# Fitting a minibinder to a bacterial glutaredoxin

This site on a bacterial glutaredoxin presents a binder with mixed chemistry. A nonpolar proline and phenylalanine lie between two cysteines, with loop backbone, arginines and acidic side chains nearby. Covering any of these groups displaces water, so the problem is what to offer each in exchange.

Target sequence: MPKIEIYTQVGCPFCVRAVALLKEKNVPFKEIDAPRGTSEREEAIQRSGGKRTVPQTFVDGRPLGGCDELMQLDRSGKLDALLRGE

Starting minibinder, 93 residues: GIEKYLDEPFILPVFPKFDENGKPIAYIIELWSLLTGELVMIVLITKDLEKAKEIAKKYNKIGKKNVEKYGLDEEQFDENIAQQEKYYKFIDQ

Here is the predicted structure of the unmutated complex.
Amino acid sequence: MPKIEIYTQVGCPFCVRAVALLKEKNVPFKEIDAPRGTSEREEAIQRSGGKRTVPQTFVDGRPLGGCDELMQLDRSGKLDALLRGE
Amino acid sequence: GIEKYLDEPFILPVFPKFDENGKPIAYIIELWSLLTGELVMIVLITKDLEKAKEIAKKYNKIGKKNVEKYGLDEEQFDENIAQQEKYYKFIDQ
């Protein structure tokens, strides 16, 4: 199973929505608390290639983007394969 | 209702409810406390996206002022609003 990480923060409805989508897919993932001004937020920015918002999701280090990108991948039928490393 | 939260930092996201074919059938206007980070209540469920946008915009101006007043992260609030605007475009597709 690939390593799935999602950077979030408290008070972020899009983060809650993205986390709910990952839970619905029944895949293990790590939620990383990344408020603005923390080293975790800077890490998310660097790993995403400069995206400054949360959530940001990664599968084996590959950036999948924020909430809307995950929803687009899911609506297009591509998300399940990406989350399983296929 | 919402009146007891109008003096606290909050944000009103709008999320669609989709049917089995991915078609939006309703829009849910939520109120989230930025003090607790939790959903506090559903403000309105409507089939009218433009009405939902208007209501959310009206209250988010108040929520933004409260974020400023409480010394919370205004840039994060603005980024959440920008994300909501991007999500409206996704919904319309």

Every structure here is computed, and every binding outcome is a prediction from a modeled interface rather than a measurement. Each mutant is made from, and compared with, the working design, meaning the best design so far. All substitutions are in the binder.

## The charged rim and strand 1

Problem. Binder Phe90, on helix 3, rests against target Gln72, and its backbone hydrogen-bonds to target Arg75. What does Phe90→Tyr do?

Solution. It is predicted to be harmless but no help, so Phe90 stays. Tyrosine keeps the backbone hydrogen bond and leans on target Asp68 instead, apparently an even trade.

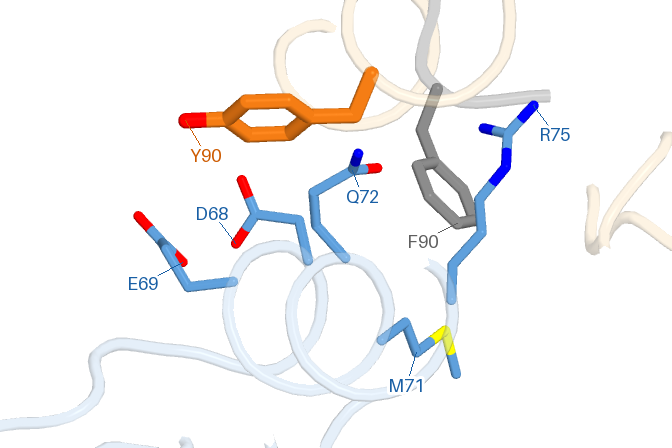
Phe90→Tyr near target Asp68, Gln72 and Arg75, with the old side chain gray, the new one orange and target residues blue. In every panel, a dashed line is a polar contact in that particular model; a bond that most other predictions lack is treated as absent in the text.

Problem. On strand 1, binder Phe18 lies against target Arg75. How does Phe18→Tyr fare?

Solution. Predicted binding is about the same, and the working design stands. Tyrosine meets the same arginine, suggesting that the ring makes the contact and the hydroxyl adds little.

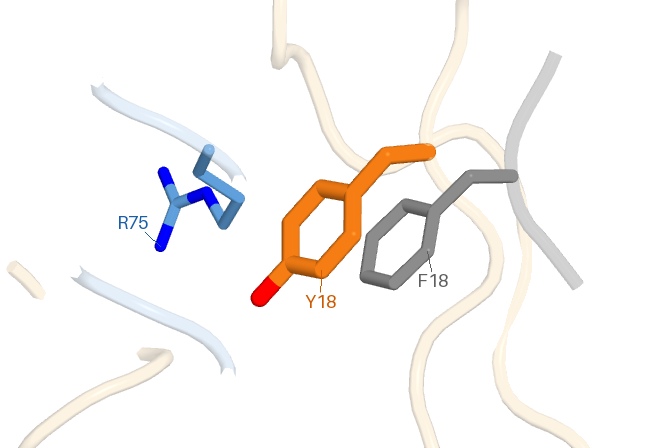
Phe18→Tyr beside target Arg75.

Problem. Phe90→Asp replaces the binder ring touching target Gln72 with a short acid. What follows?

Solution. The substitution is expected to make little difference and is not kept. Aspartate sits near the like-charged target Asp68, and binder Lys86 stops packing against that residue. Since even this is tolerated, position 90 probably contributes little in this design.

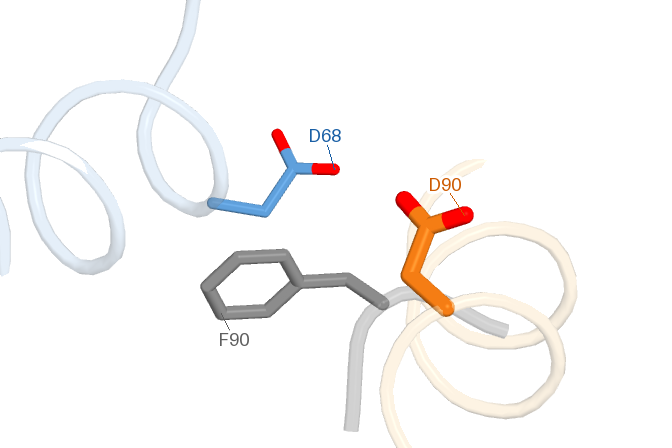
Phe90→Asp near target Asp68, with the old binder laid onto the new pose.

Problem. Binder Phe15, on strand 1, contacts target Pro13, Phe14 and Arg17, while binder Glu75, on helix 3, forms a salt bridge with target Arg36. What happens with Phe15→Asn and Glu75→Arg together?

Solution. This mutant is predicted to bind more weakly and is dropped. It cannot be placed reliably on the target, so its contacts are unknown. Loss of the ring and reversal of the charge are both plausible causes.

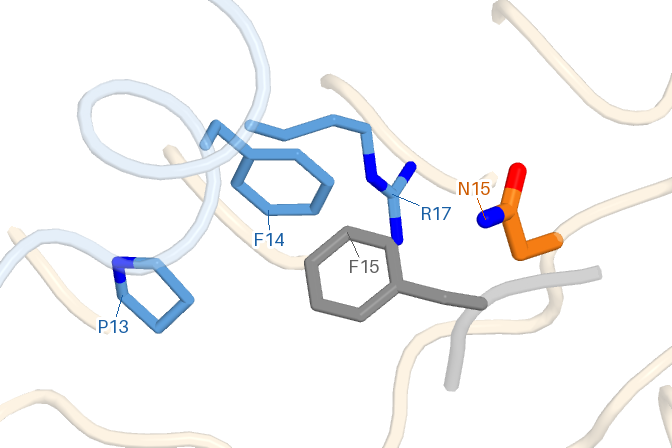
Phe15→Asn with target Pro13, Phe14 and Arg17.

Problem. Binder Lys86, on helix 3, forms salt bridges with target Asp68 and Glu69. What is the effect of Lys86→Tyr?

Solution. The change is predicted to be neutral, and Lys86 remains. Tyrosine loses the salt bridges but still touches target Asp68. Binder Gln83 also swaps its hydrogen bond to the target Val54 backbone for bonds to target Thr53 and Asp68. These may compensate, or the salt bridges may be worth little.

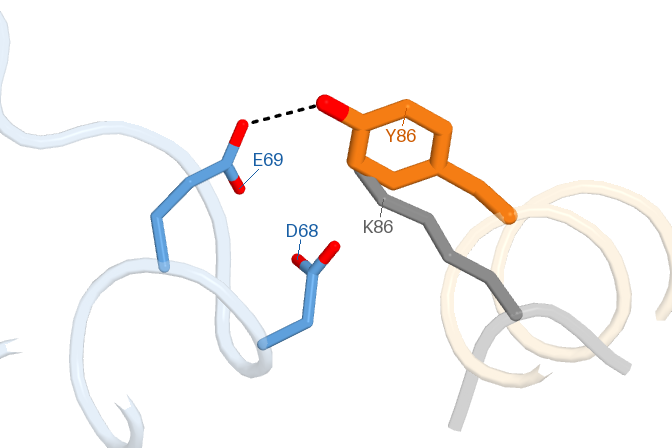
Lys86→Tyr beside target Asp68 and Glu69.

## Helix 3 and the target's loops

Problem. Binder Gln83, on helix 3, touches target Phe14 and hydrogen-bonds to the backbone of target Val54. How does Gln83→Val fare?

Solution. The mutant is predicted to bind more tightly and becomes the working design. Valine gives up the hydrogen bond and nestles against target Phe14 and Thr53, where a compact nonpolar group probably costs less to bury than an amide. Binder Gln76 also shifts its hydrogen bonding from target Arg41 to the backbone of target Val10 and Gly11, which may contribute.

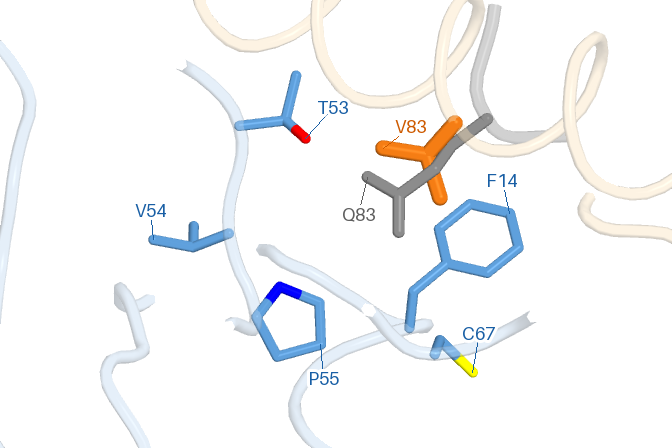
Gln83→Val among target Phe14, Thr53 and Val54.

Problem. Besides making those backbone bonds, binder Gln76 on helix 3 touches target Gln9. What does Gln76→Phe do?

Solution. It is expected to help and is carried forward. The ring covers target Gln9, Gly11 and Cys12. The glutamine's hydrogen bonds disappear, as does one from binder Asn80 to the target Gly11 backbone, so broad packing on this loop seems to outweigh them.

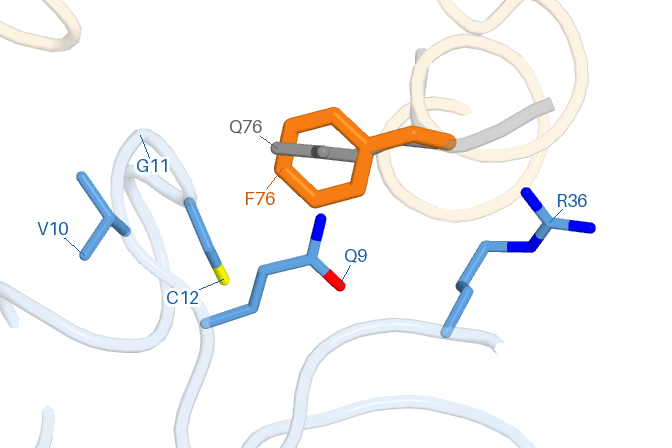
Gln76→Phe with target Gln9, Val10, Gly11, Cys12 and Arg36.

Problem. Binder Glu75 lies against target Arg36 and pairs with its charge. What comes of Glu75→Asp?

Solution. The shorter acid is predicted to be harmful, so Glu75 stays. Aspartate retains both the packing and the salt bridge, leaving the result unexplained by the contacts. Glutamate's longer reach may allow better geometry.

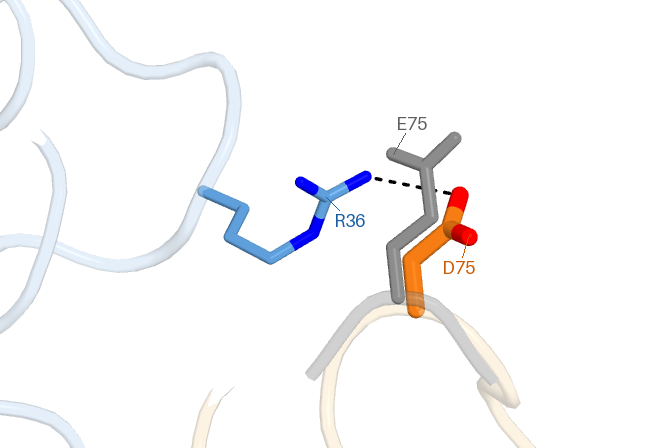
Glu75→Asp beside target Arg36.

Problem. Glu75→Arg alters the same partner of target Arg36, while Ile91→Thr changes a helix 3 residue that only grazes target Arg75. How does the pair fare?

Solution. This mutant is predicted to bind far more weakly and is discarded. The new arginine puts positive charge against target Arg36, the threonine makes no lasting contact, and binder Tyr87 loses touch with target Met71. Repulsion is the likeliest cause, though neither substitution is tested alone.

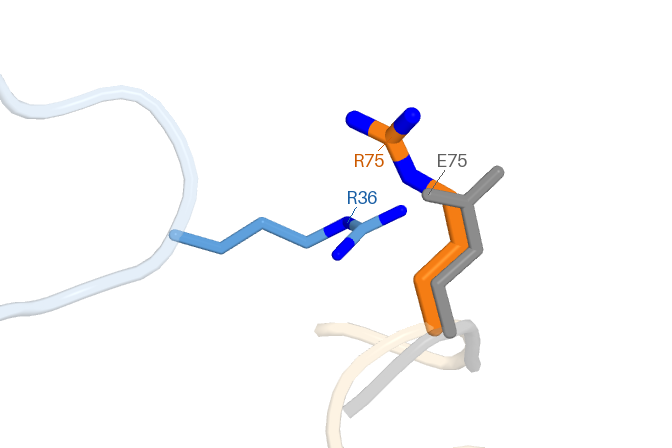
Glu75→Arg beside target Arg36.

## Around target Pro13 and Phe14

Problem. Binder Phe15 spans target Pro13, Phe14 and Arg17. What is the effect of Phe15→Val?

Solution. It is expected to hurt greatly, and Phe15 is retained. Valine reaches only target Arg17, and binder Tyr87 again parts from target Met71. Nonpolar character alone seems insufficient without the ring's reach.

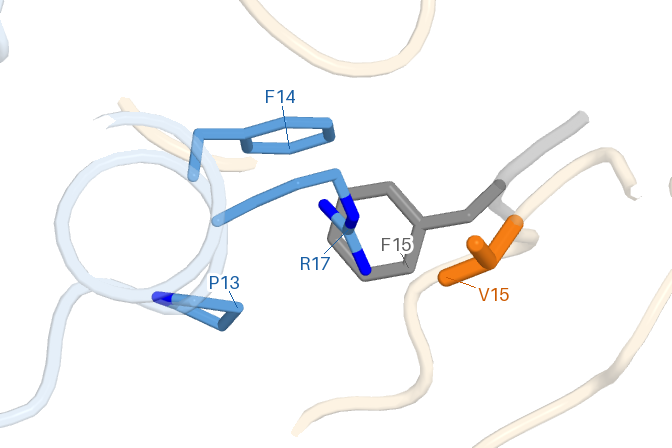
Phe15→Val with target Pro13, Phe14 and Arg17.

Problem. Binder Asn80, on helix 3, makes only glancing contact with target Cys12, Pro13 and Phe14. What does Asn80→Leu do?

Solution. The mutant is predicted to bind far more tightly and takes over as the working design. Leucine packs against those same residues, probably filling a nonpolar space that suits an amide poorly. Elsewhere, binder Glu30 gains a salt bridge with target Arg17 and binder Phe76 reaches target Arg36, while binder Tyr87 leaves target Met71.

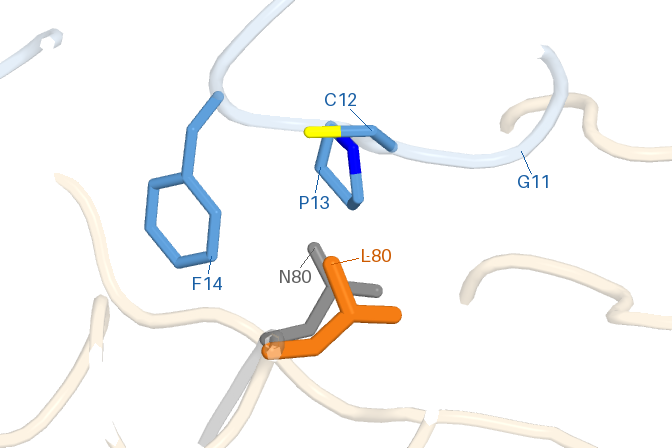
Asn80→Leu with target Gly11, Cys12, Pro13 and Phe14.

Problem. Binder Pro16, on strand 1, brushes target Arg17, and binder Leu80 sits on target Cys12, Pro13 and Phe14. What follows from Pro16→Ala with Leu80→Asn?

Solution. Together they are predicted to be very harmful, and neither is kept. Alanine has no stable contact, and asparagine again scarcely meets the target. The preceding mutant isolates position 80, so losing leucine could explain the drop; alanine's share is unknown.

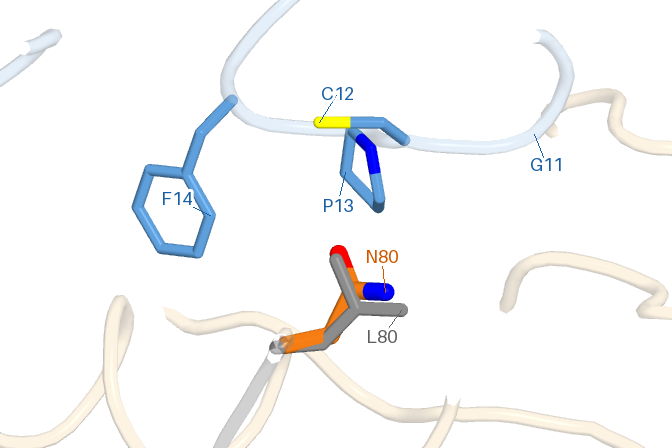
Leu80→Asn with target Gly11, Cys12, Pro13 and Phe14.

Problem. Phe15→Tyr adds a hydroxyl to the binder ring lying on target Pro13, Phe14 and Arg17. How does it fare?

Solution. This mutant is predicted to bind more weakly and is set aside. Tyrosine keeps target Phe14 and Arg17 but loses target Pro13, perhaps because the ring moves to accommodate its hydroxyl.

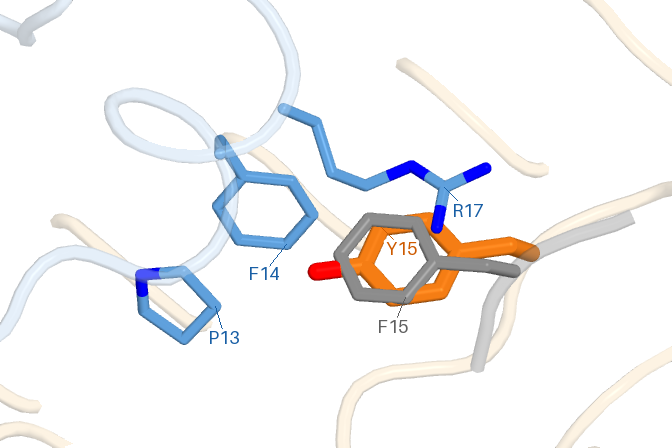
Phe15→Tyr with target Pro13, Phe14 and Arg17.

Problem. Phe15→His changes the ring on that same patch, and Phe18→Asn replaces the one against target Arg75. What is the result?

Solution. The pair is expected to hurt badly, leaving the working design as it is. The binder shifts, with histidine on target Gly11 and asparagine lacking a steady partner. Binder Glu30 loses its salt bridge, and binder Tyr87 and Phe90 lose their packing on target Cys67 and Asp68, respectively. Smaller, more polar side chains probably anchor strand 1 less well, but their effects cannot be separated.

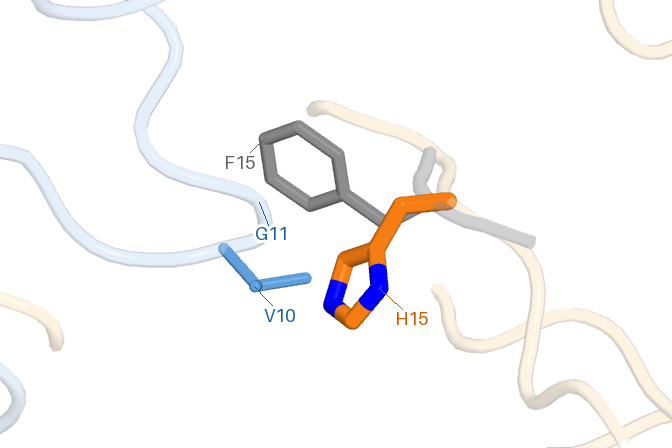
Phe15→His near target Val10 and Gly11, with the old binder laid onto the new pose.

## The flanks of the interface

Problem. Binder Phe18 contacts target Arg75, and binder Gly37, on strand 3, hardly reaches target Gly11. What do Phe18→Trp and Gly37→Leu do together?

Solution. They are predicted to be helpful, and both enter the working design. Tryptophan stays against target Arg75, while leucine covers target Val10 and Gly11. Binder Trp32 gains contact with target Gly11, and binder Tyr87 with target Met71. The broader ring, the added loop coverage or both may be responsible.

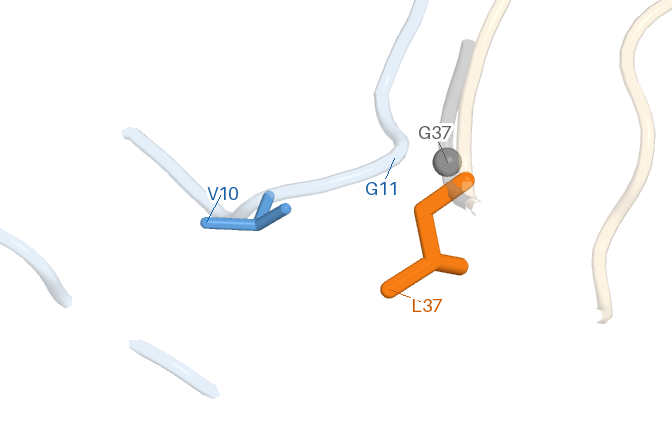
Gly37→Leu beside target Val10 and Gly11.

Problem. The binder's own Pro13, in a loop, rests on target Pro13, and binder Lys86 pairs with target Asp68 and Glu69. What happens with Pro13→Trp and Lys86→Asn?

Solution. The mutant is predicted to bind far more weakly and is rejected. No reliable bound arrangement emerges. Since position 86 earlier tolerates losing its charge, crowding by tryptophan is a reasonable suspect, though asparagine may also matter.

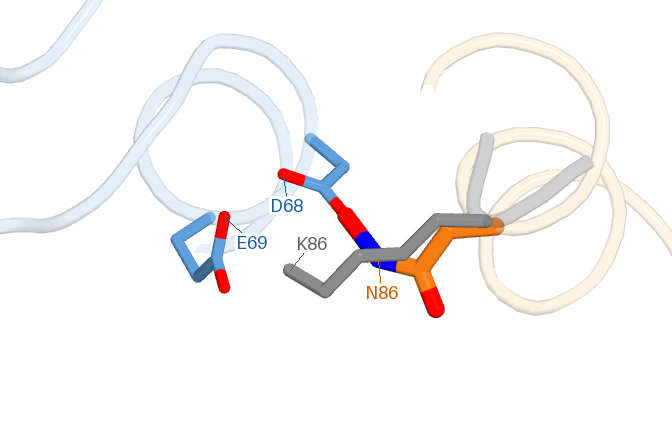
Lys86→Asn with target Asp68 and Glu69.

## The whole interface

The best design carries Phe18→Trp, Gly37→Leu, Gln76→Phe, Asn80→Leu and Gln83→Val. It is predicted to bind far more tightly than the starting design, with a confidently modeled interface.

Final sequence: GIEKYLDEPFILPVFPKWDENGKPIAYIIELWSLLTLELVMIVLITKDLEKAKEIAKKYNKIGKKNVEKYGLDEEFFDELIAVQEKYYKFIDQ

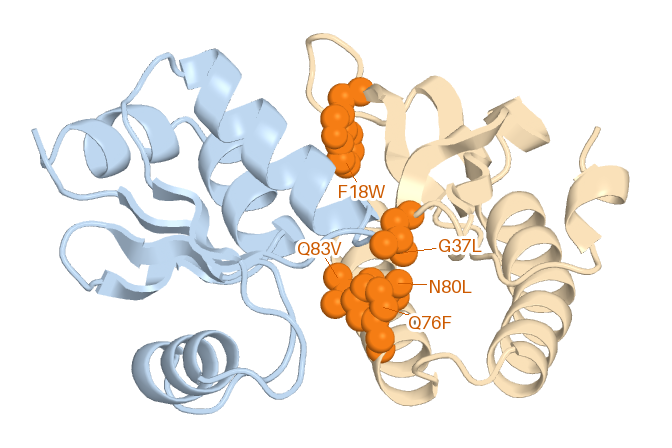
The final complex, with the target pale blue, the binder pale orange and side chains that differ from the start as orange spheres.

The predictions favor nonpolar coverage of target Cys12, Pro13, Phe14 and the adjoining loops. On the binder, that means leucine at 80, phenylalanine at 15 and 76, and valine at 83, even at the cost of hydrogen bonds. Tryptophan at 18 and leucine at 37 are favored as a pair. Among the charged contacts, glutamate at binder position 75 is the preferred partner for target Arg36, whereas binder positions 86 and 90 tolerate the single substitutions tried.

The predictions argue against shrinking or hydroxylating binder Phe15, returning to asparagine at 80, or shortening the acid at 75. Arginine at binder position 75 and tryptophan at binder position 13 also look worth avoiding, although that evidence comes only from paired substitutions.